A helical surface that mixes exposed hydrocarbon with acidic and basic side chains poses a problem of chemical matching: a binder must cover the nonpolar parts without stranding polar groups that would otherwise bond to water. The surface here belongs to an ArpU family phage packaging/lysis transcriptional regulator from Bacillaceae, and the binder is an antibody Fv. All structures are modelled, and every verdict on binding comes from calculation rather than experiment.

The target sequence is: MLSYLNKQLSKKERKSVIRYMTQYRNLDAIIRSKQMDLLPSHTVDYEEKPSQSVRNFHSEAETFAINVDEIEQYRRVKSRLDIVYDSIKPLQRTIWNESFIDGRYDVDIQVDNDISKRTYYREKNELICIVAECLGFGTN

The starting Fv is: VH: QVQLKQSGPGLVQPSQSLSITCTVSGFDLDENFVHWVRQSPGKGLEWLGLIVSEYLKRYSPAFISRLSISEDNSKSQVFFKMNSLQADDTAIYFCARKEAGMYNYGMDYWGQGTSVTVSS VL: DIVMTQSQKFMSTTVGDRVSITCKASQNINNYLAWYQQKPGQSPKLLIYSASSRYTGVPDRFTGSGSGTDFTLTISNMQSEDLADYFCQQSFDNDPITFGGGTKLEIK

Numbering runs sequentially along each chain rather than following an antibody scheme. HC and LC mark the heavy and light chains, and unprefixed residues belong to the target. Each round is compared with the parent sequence, the best design up to that point.

Initially, HC F33, HC V52 and HC A100 surround I83, while HC M102 lies against Y24, R25 and Y85. D86 forms a salt bridge with HC K98 and hydrogen bonds with HC G101 and HC N94's light-chain counterpart in position, LC N94. Other light-chain residues cover P90 and R93.

The first round, HC V52→M/HC Y55→F/HC G101→A/LC D93→S, is computed to be strongly unfavorable, and the complex cannot be modelled reliably. In the parent, HC V52 contacts I83, HC Y55 hydrogen-bonds to R80, the HC G101 backbone bonds to D86, and LC D93 rests against P90. Phenylalanine lacks tyrosine's hydroxyl and alanine restricts the backbone, but no single replacement can be blamed.

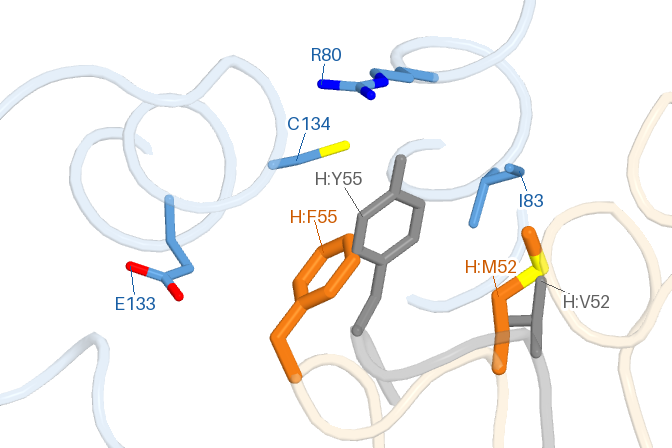
HC Y55→F and HC V52→M near R80, I83 and C134, with old side chains gray, new ones orange and target residues blue. Each close-up shows one of several predicted models, with close polar atoms joined by dashes; the text goes by what most predictions agree on, which may be fewer bonds.

HC Y55→L/HC A100→P is computed to be favorable, and both replacements enter the parent sequence. In CDR-H2, leucine gives up the hydrogen bond to R80 and only grazes I83 and C134, so that bond appears dispensable. In CDR-H3, proline keeps alanine's contacts with D82 and I83. Its ring may stiffen the loop in a suitable shape, although the two contributions cannot be separated.

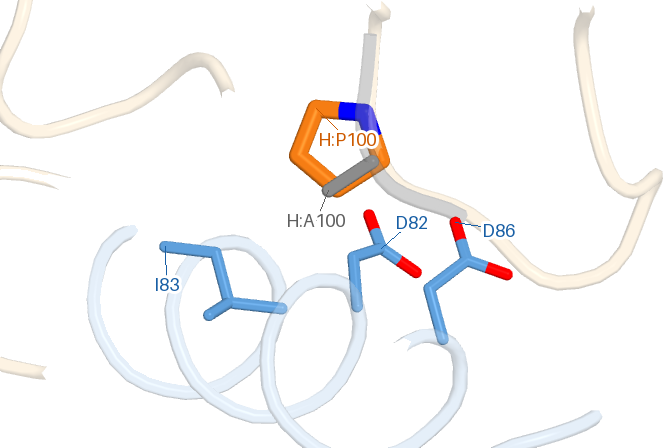
HC A100→P beside D82, I83 and D86.

For HC D30→S/HC E31→G/HC G101→L/LC Y32→T, the result is computed to be strongly unfavorable. No credible binding geometry emerges. The two CDR-H1 acids are peripheral in the parent, whereas LC Y32 lies against R93 and HC G101 bonds to D86. Losing the aromatic ring or crowding the glycine position could each be responsible.

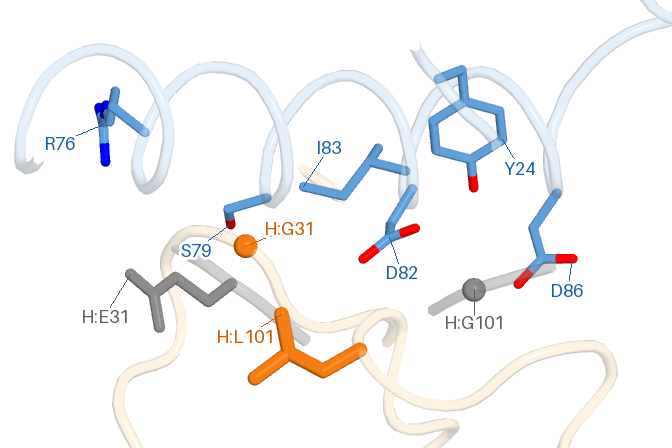
HC G101→L and HC E31→G laid onto the parent's pose, near S79, D82, I83 and D86.

The next round, HC N104→D/LC F92→V, is computed to be markedly unfavorable. In CDR-H3, an asparagine that skirts D86 becomes a carboxylate close to it, which probably causes repulsion. In CDR-L3, valine keeps the backbone hydrogen bond to R93 but loses the ring's contact with P90. New backbone hydrogen bonds from HC G101 to D82 and HC M102 to Y24 do not compensate.

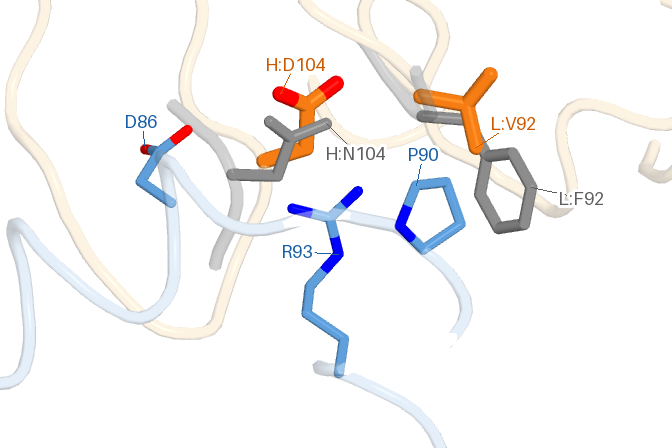
LC F92→V and HC N104→D with D86, P90 and R93.

Combining HC R58→I/LC S91→D/LC F92→M/LC D93→P is computed to be strongly unfavorable, leaving the binding mode uncertain. Isoleucine has no side-chain donor to reproduce the hydrogen bond from HC R58 to the S87 backbone. The other replacements rewrite three consecutive CDR-L3 residues facing P90 and R93, so either region may account for the loss.

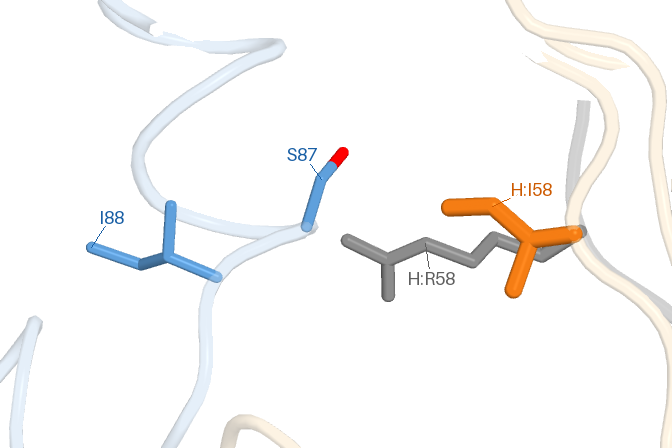
HC R58→I laid onto the parent's pose, beside S87 and I88.

HC L55→T/LC F92→M is computed to be unfavorable. Threonine loses leucine's light contacts with I83 and C134. Methionine, like valine before it, preserves the backbone bond to R93 but no longer covers P90. This suggests that an aromatic face suits the proline ring better than an aliphatic chain does, though neither light-chain replacement is tested alone.

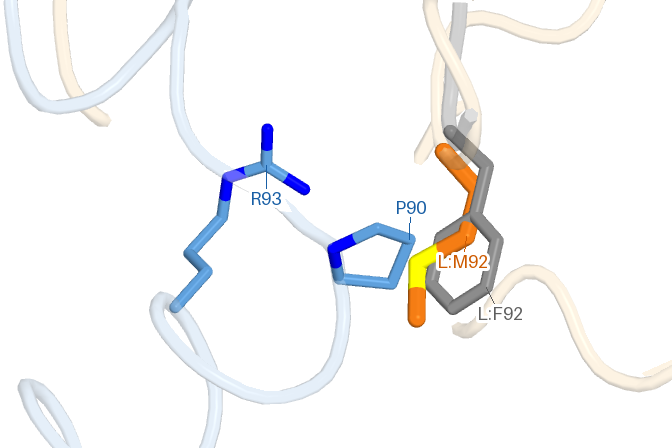
LC F92→M next to P90 and R93.

With HC E54→D/HC L56→V/HC R58→Q/LC F92→Y, the change is computed to be favorable, and all four replacements join the parent sequence. HC Q58 retains the hydrogen bond to the S87 backbone and also settles against that residue, so a positive charge seems unnecessary there. LC Y92 preserves both the P90 contact and the backbone bond to R93. HC V56 brushes I83 as well as S87, while HC position 54 still makes no consistent contact. Closer fit around S87 is a plausible but unisolated source of the gain.

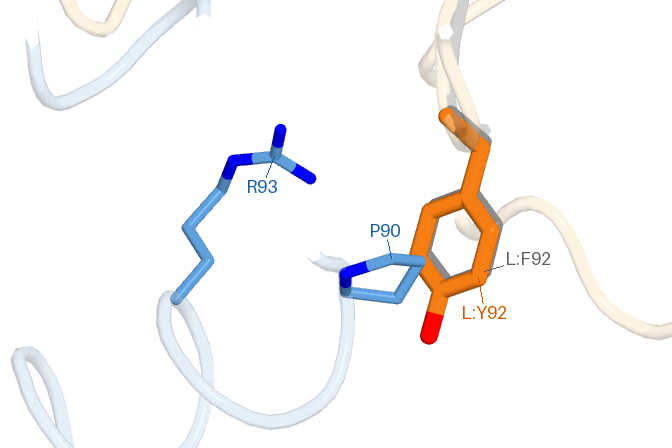
LC F92→Y alongside P90 and R93.

HC K57→R/HC E99→V is computed to be essentially neutral, and the parent sequence stands. Neither basic residue at HC position 57 engages the target, and valine at HC position 99 is as marginal to D86 as glutamate. Closer contact between HC L55 and R80 brings no evident benefit.

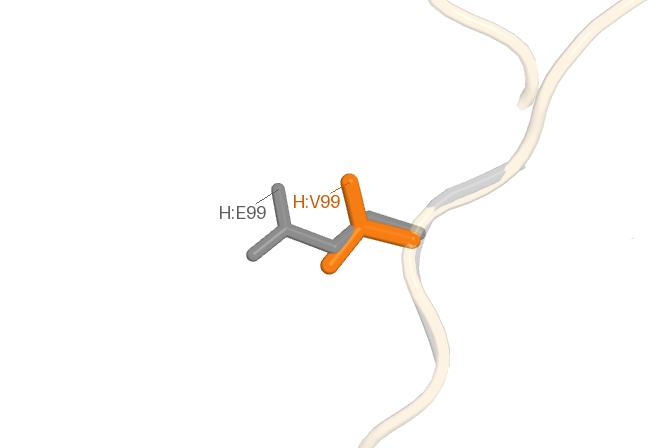
HC E99→V, with no target residue close enough to be drawn.

The pair HC P100→A/HC N104→R is computed to be unfavorable. Where asparagine makes no lasting contact in this parent, arginine gains a salt bridge with D86 and a hydrogen bond to its backbone, but it also approaches the like-charged R93. Alanine retains the contacts with D82 and I83 while surrendering proline's rigidity. Repulsion, loop flexibility or both may outweigh the new bonds.

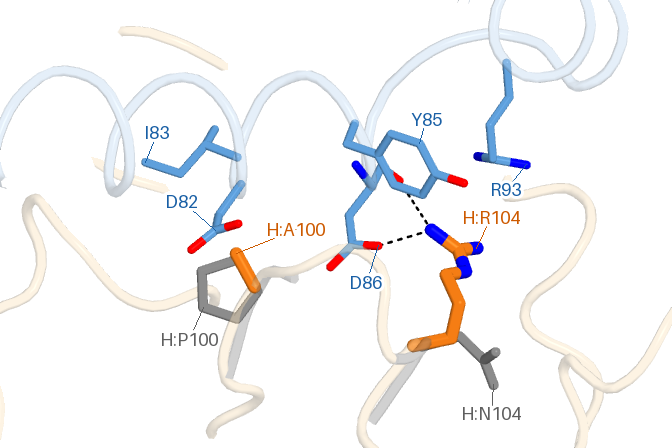
HC P100→A and HC N104→R among D82, I83, D86 and R93.

HC F33→W/HC Q58→G is computed to be strongly unfavorable, and the Fv has no dependable placement. In the parent, the CDR-H1 phenylalanine lies across I83 and D86, where a larger indole may fit poorly. Glycine simultaneously removes the side chain that engages S87.

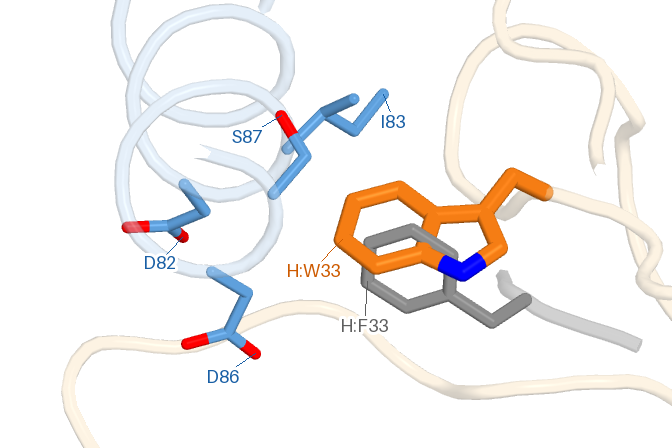
HC F33→W near D82, I83, D86 and S87.

The round comprising HC F33→W/HC V52→L/HC L55→T/LC Y32→R is computed to be markedly unfavorable. Tryptophan extends phenylalanine's contacts to S87 and hydrogen-bonds to D86, leucine keeps valine's contact with I83, and threonine loses a faint contact with R80. LC R32 forms a salt bridge with D86 but places a positive charge against R93, where tyrosine offers a neutral ring. HC M102 gains a backbone bond to Y24, while HC Q58 loses its bond to S87. Charge repulsion and crowding near S87 are both possible causes.

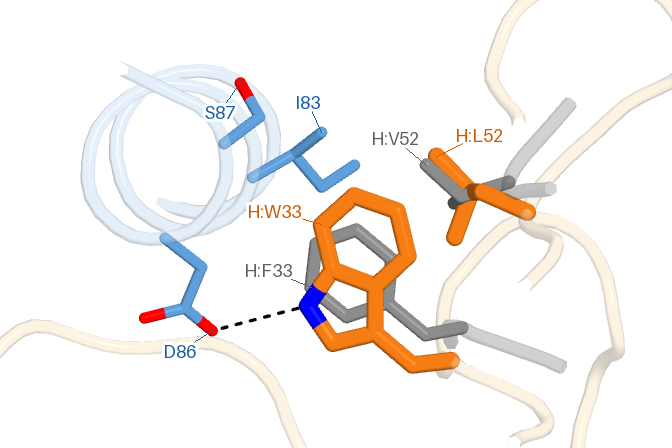
HC F33→W and HC V52→L around I83, D86 and S87.

HC F33→Y/HC L55→F is computed to be unfavorable. Tyrosine keeps the contacts with I83 and D86 and adds hydrogen bonds to S87 and the I83 backbone. The new phenylalanine lies against I83 and C134, whereas the parent's leucine just reaches R80. These richer contacts do not explain the decline, although burying a hydroxyl may cost more than its bonds repay.

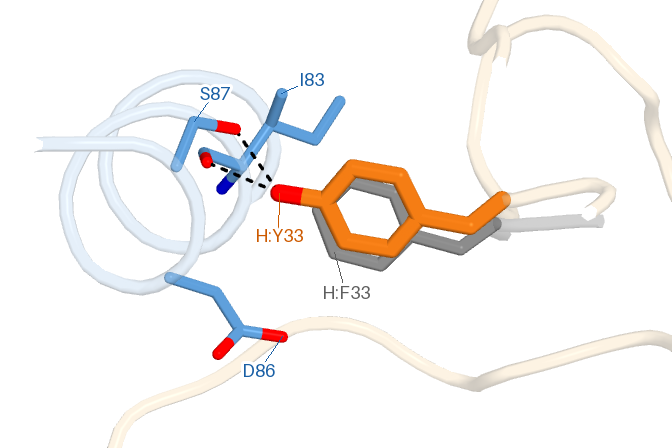
HC F33→Y with I83, D86 and S87.

Introducing HC V56→Q/HC M102→Y is computed to be strongly unfavorable, with no trustworthy model of the complex. In the parent, the flexible CDR-H3 methionine fits against Y24, R25 and Y85, an arrangement that a rigid ring may be unable to follow. The polar replacement at the edge of I83 and S87 could also contribute.

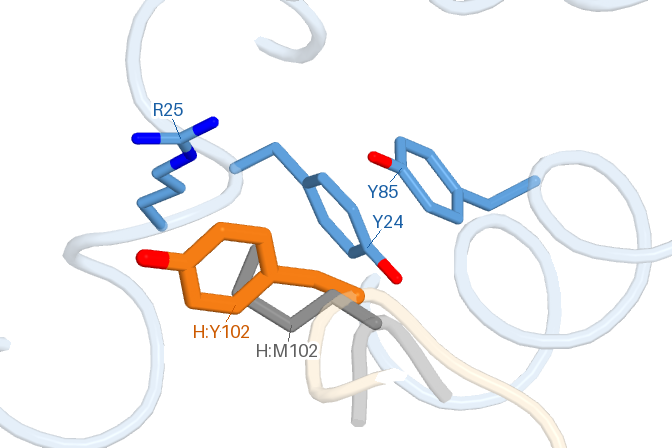
HC M102→Y near Y24, R25 and Y85.

For HC E31→Y/LC N94→H, the effect is computed to be about neutral, so neither replacement is kept. Tyrosine turns a glancing contact with S79 into a fuller one, and histidine reproduces asparagine's hydrogen bond to the D86 backbone. LC position 94 thus appears to accept another donor.

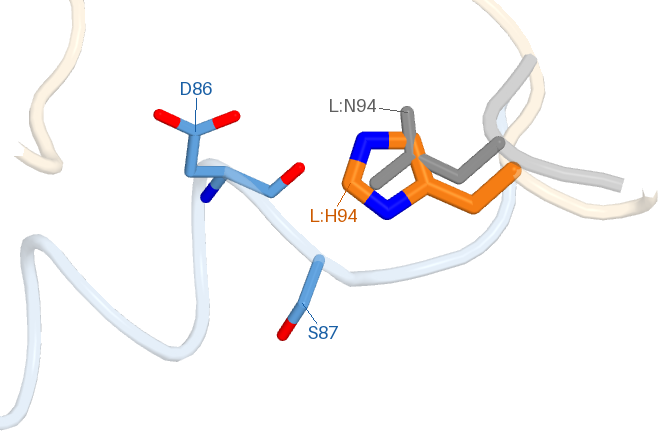
LC N94→H beside D86 and S87.

HC L55→I/HC G101→D/LC Y92→R/LC N94→G is computed to be strongly unfavorable, and the interface cannot be resolved with confidence. The HC L55 contact is slight in the parent, but the other replacements put an acid at a position bonded to D86, exchange the ring on P90 for a cation near R93, and remove a donor to the D86 backbone. Any of these could be disruptive.

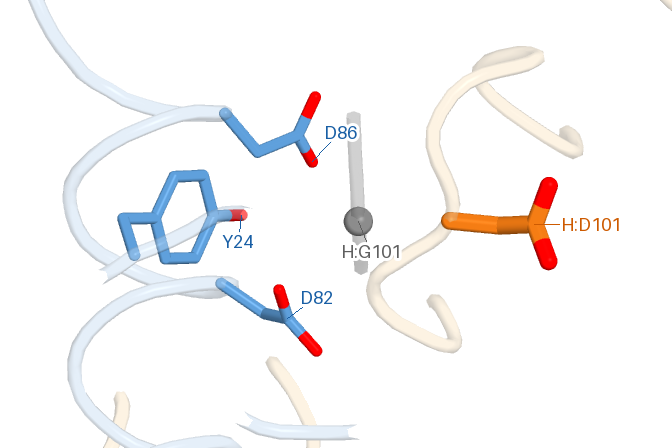
HC G101→D with Y24, D82 and D86.

The best design overall carries HC E54→D/HC Y55→L/HC L56→V/HC R58→Q/HC A100→P/LC F92→Y. It has a confidently modelled interface and is predicted to bind far better than the starting Fv.

Its sequence is: VH: QVQLKQSGPGLVQPSQSLSITCTVSGFDLDENFVHWVRQSPGKGLEWLGLIVSDLVKQYSPAFISRLSISEDNSKSQVFFKMNSLQADDTAIYFCARKEPGMYNYGMDYWGQGTSVTVSS VL: DIVMTQSQKFMSTTVGDRVSITCKASQNINNYLAWYQQKPGQSPKLLIYSASSRYTGVPDRFTGSGSGTDFTLTISNMQSEDLADYFCQQSYDNDPITFGGGTKLEIK

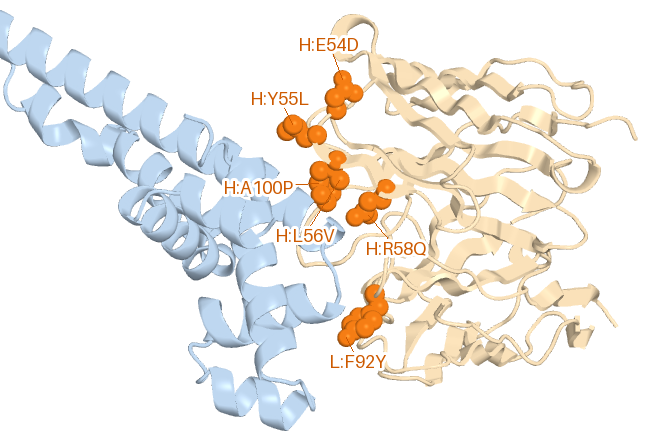
The final complex, with the target pale blue, the binder pale orange and side chains that differ from the start shown as orange spheres.

The predictions favor nonpolar cover for I83 from phenylalanine at HC 33, valine at HC 52 and proline at HC 100, with methionine at HC 102 against Y24, R25 and Y85. Around D86 and S87 they favor neutral hydrogen bonding, supplied by the glycine backbone at HC 101, glutamine at HC 58 and asparagine or histidine at LC 94. P90 and R93 are best served by aromatic rings at LC 92 and LC 32, with LC D93 also resting on the proline.

Because replacements are always tested in groups, the cautions are inferences. The predictions argue against any side chain at HC 101, a larger or more polar ring at HC 33, and loss of the ring at LC 92. They also discourage added charge near D86 and R93, where an acid risks repelling the aspartate and a base that reaches it risks repelling the arginine.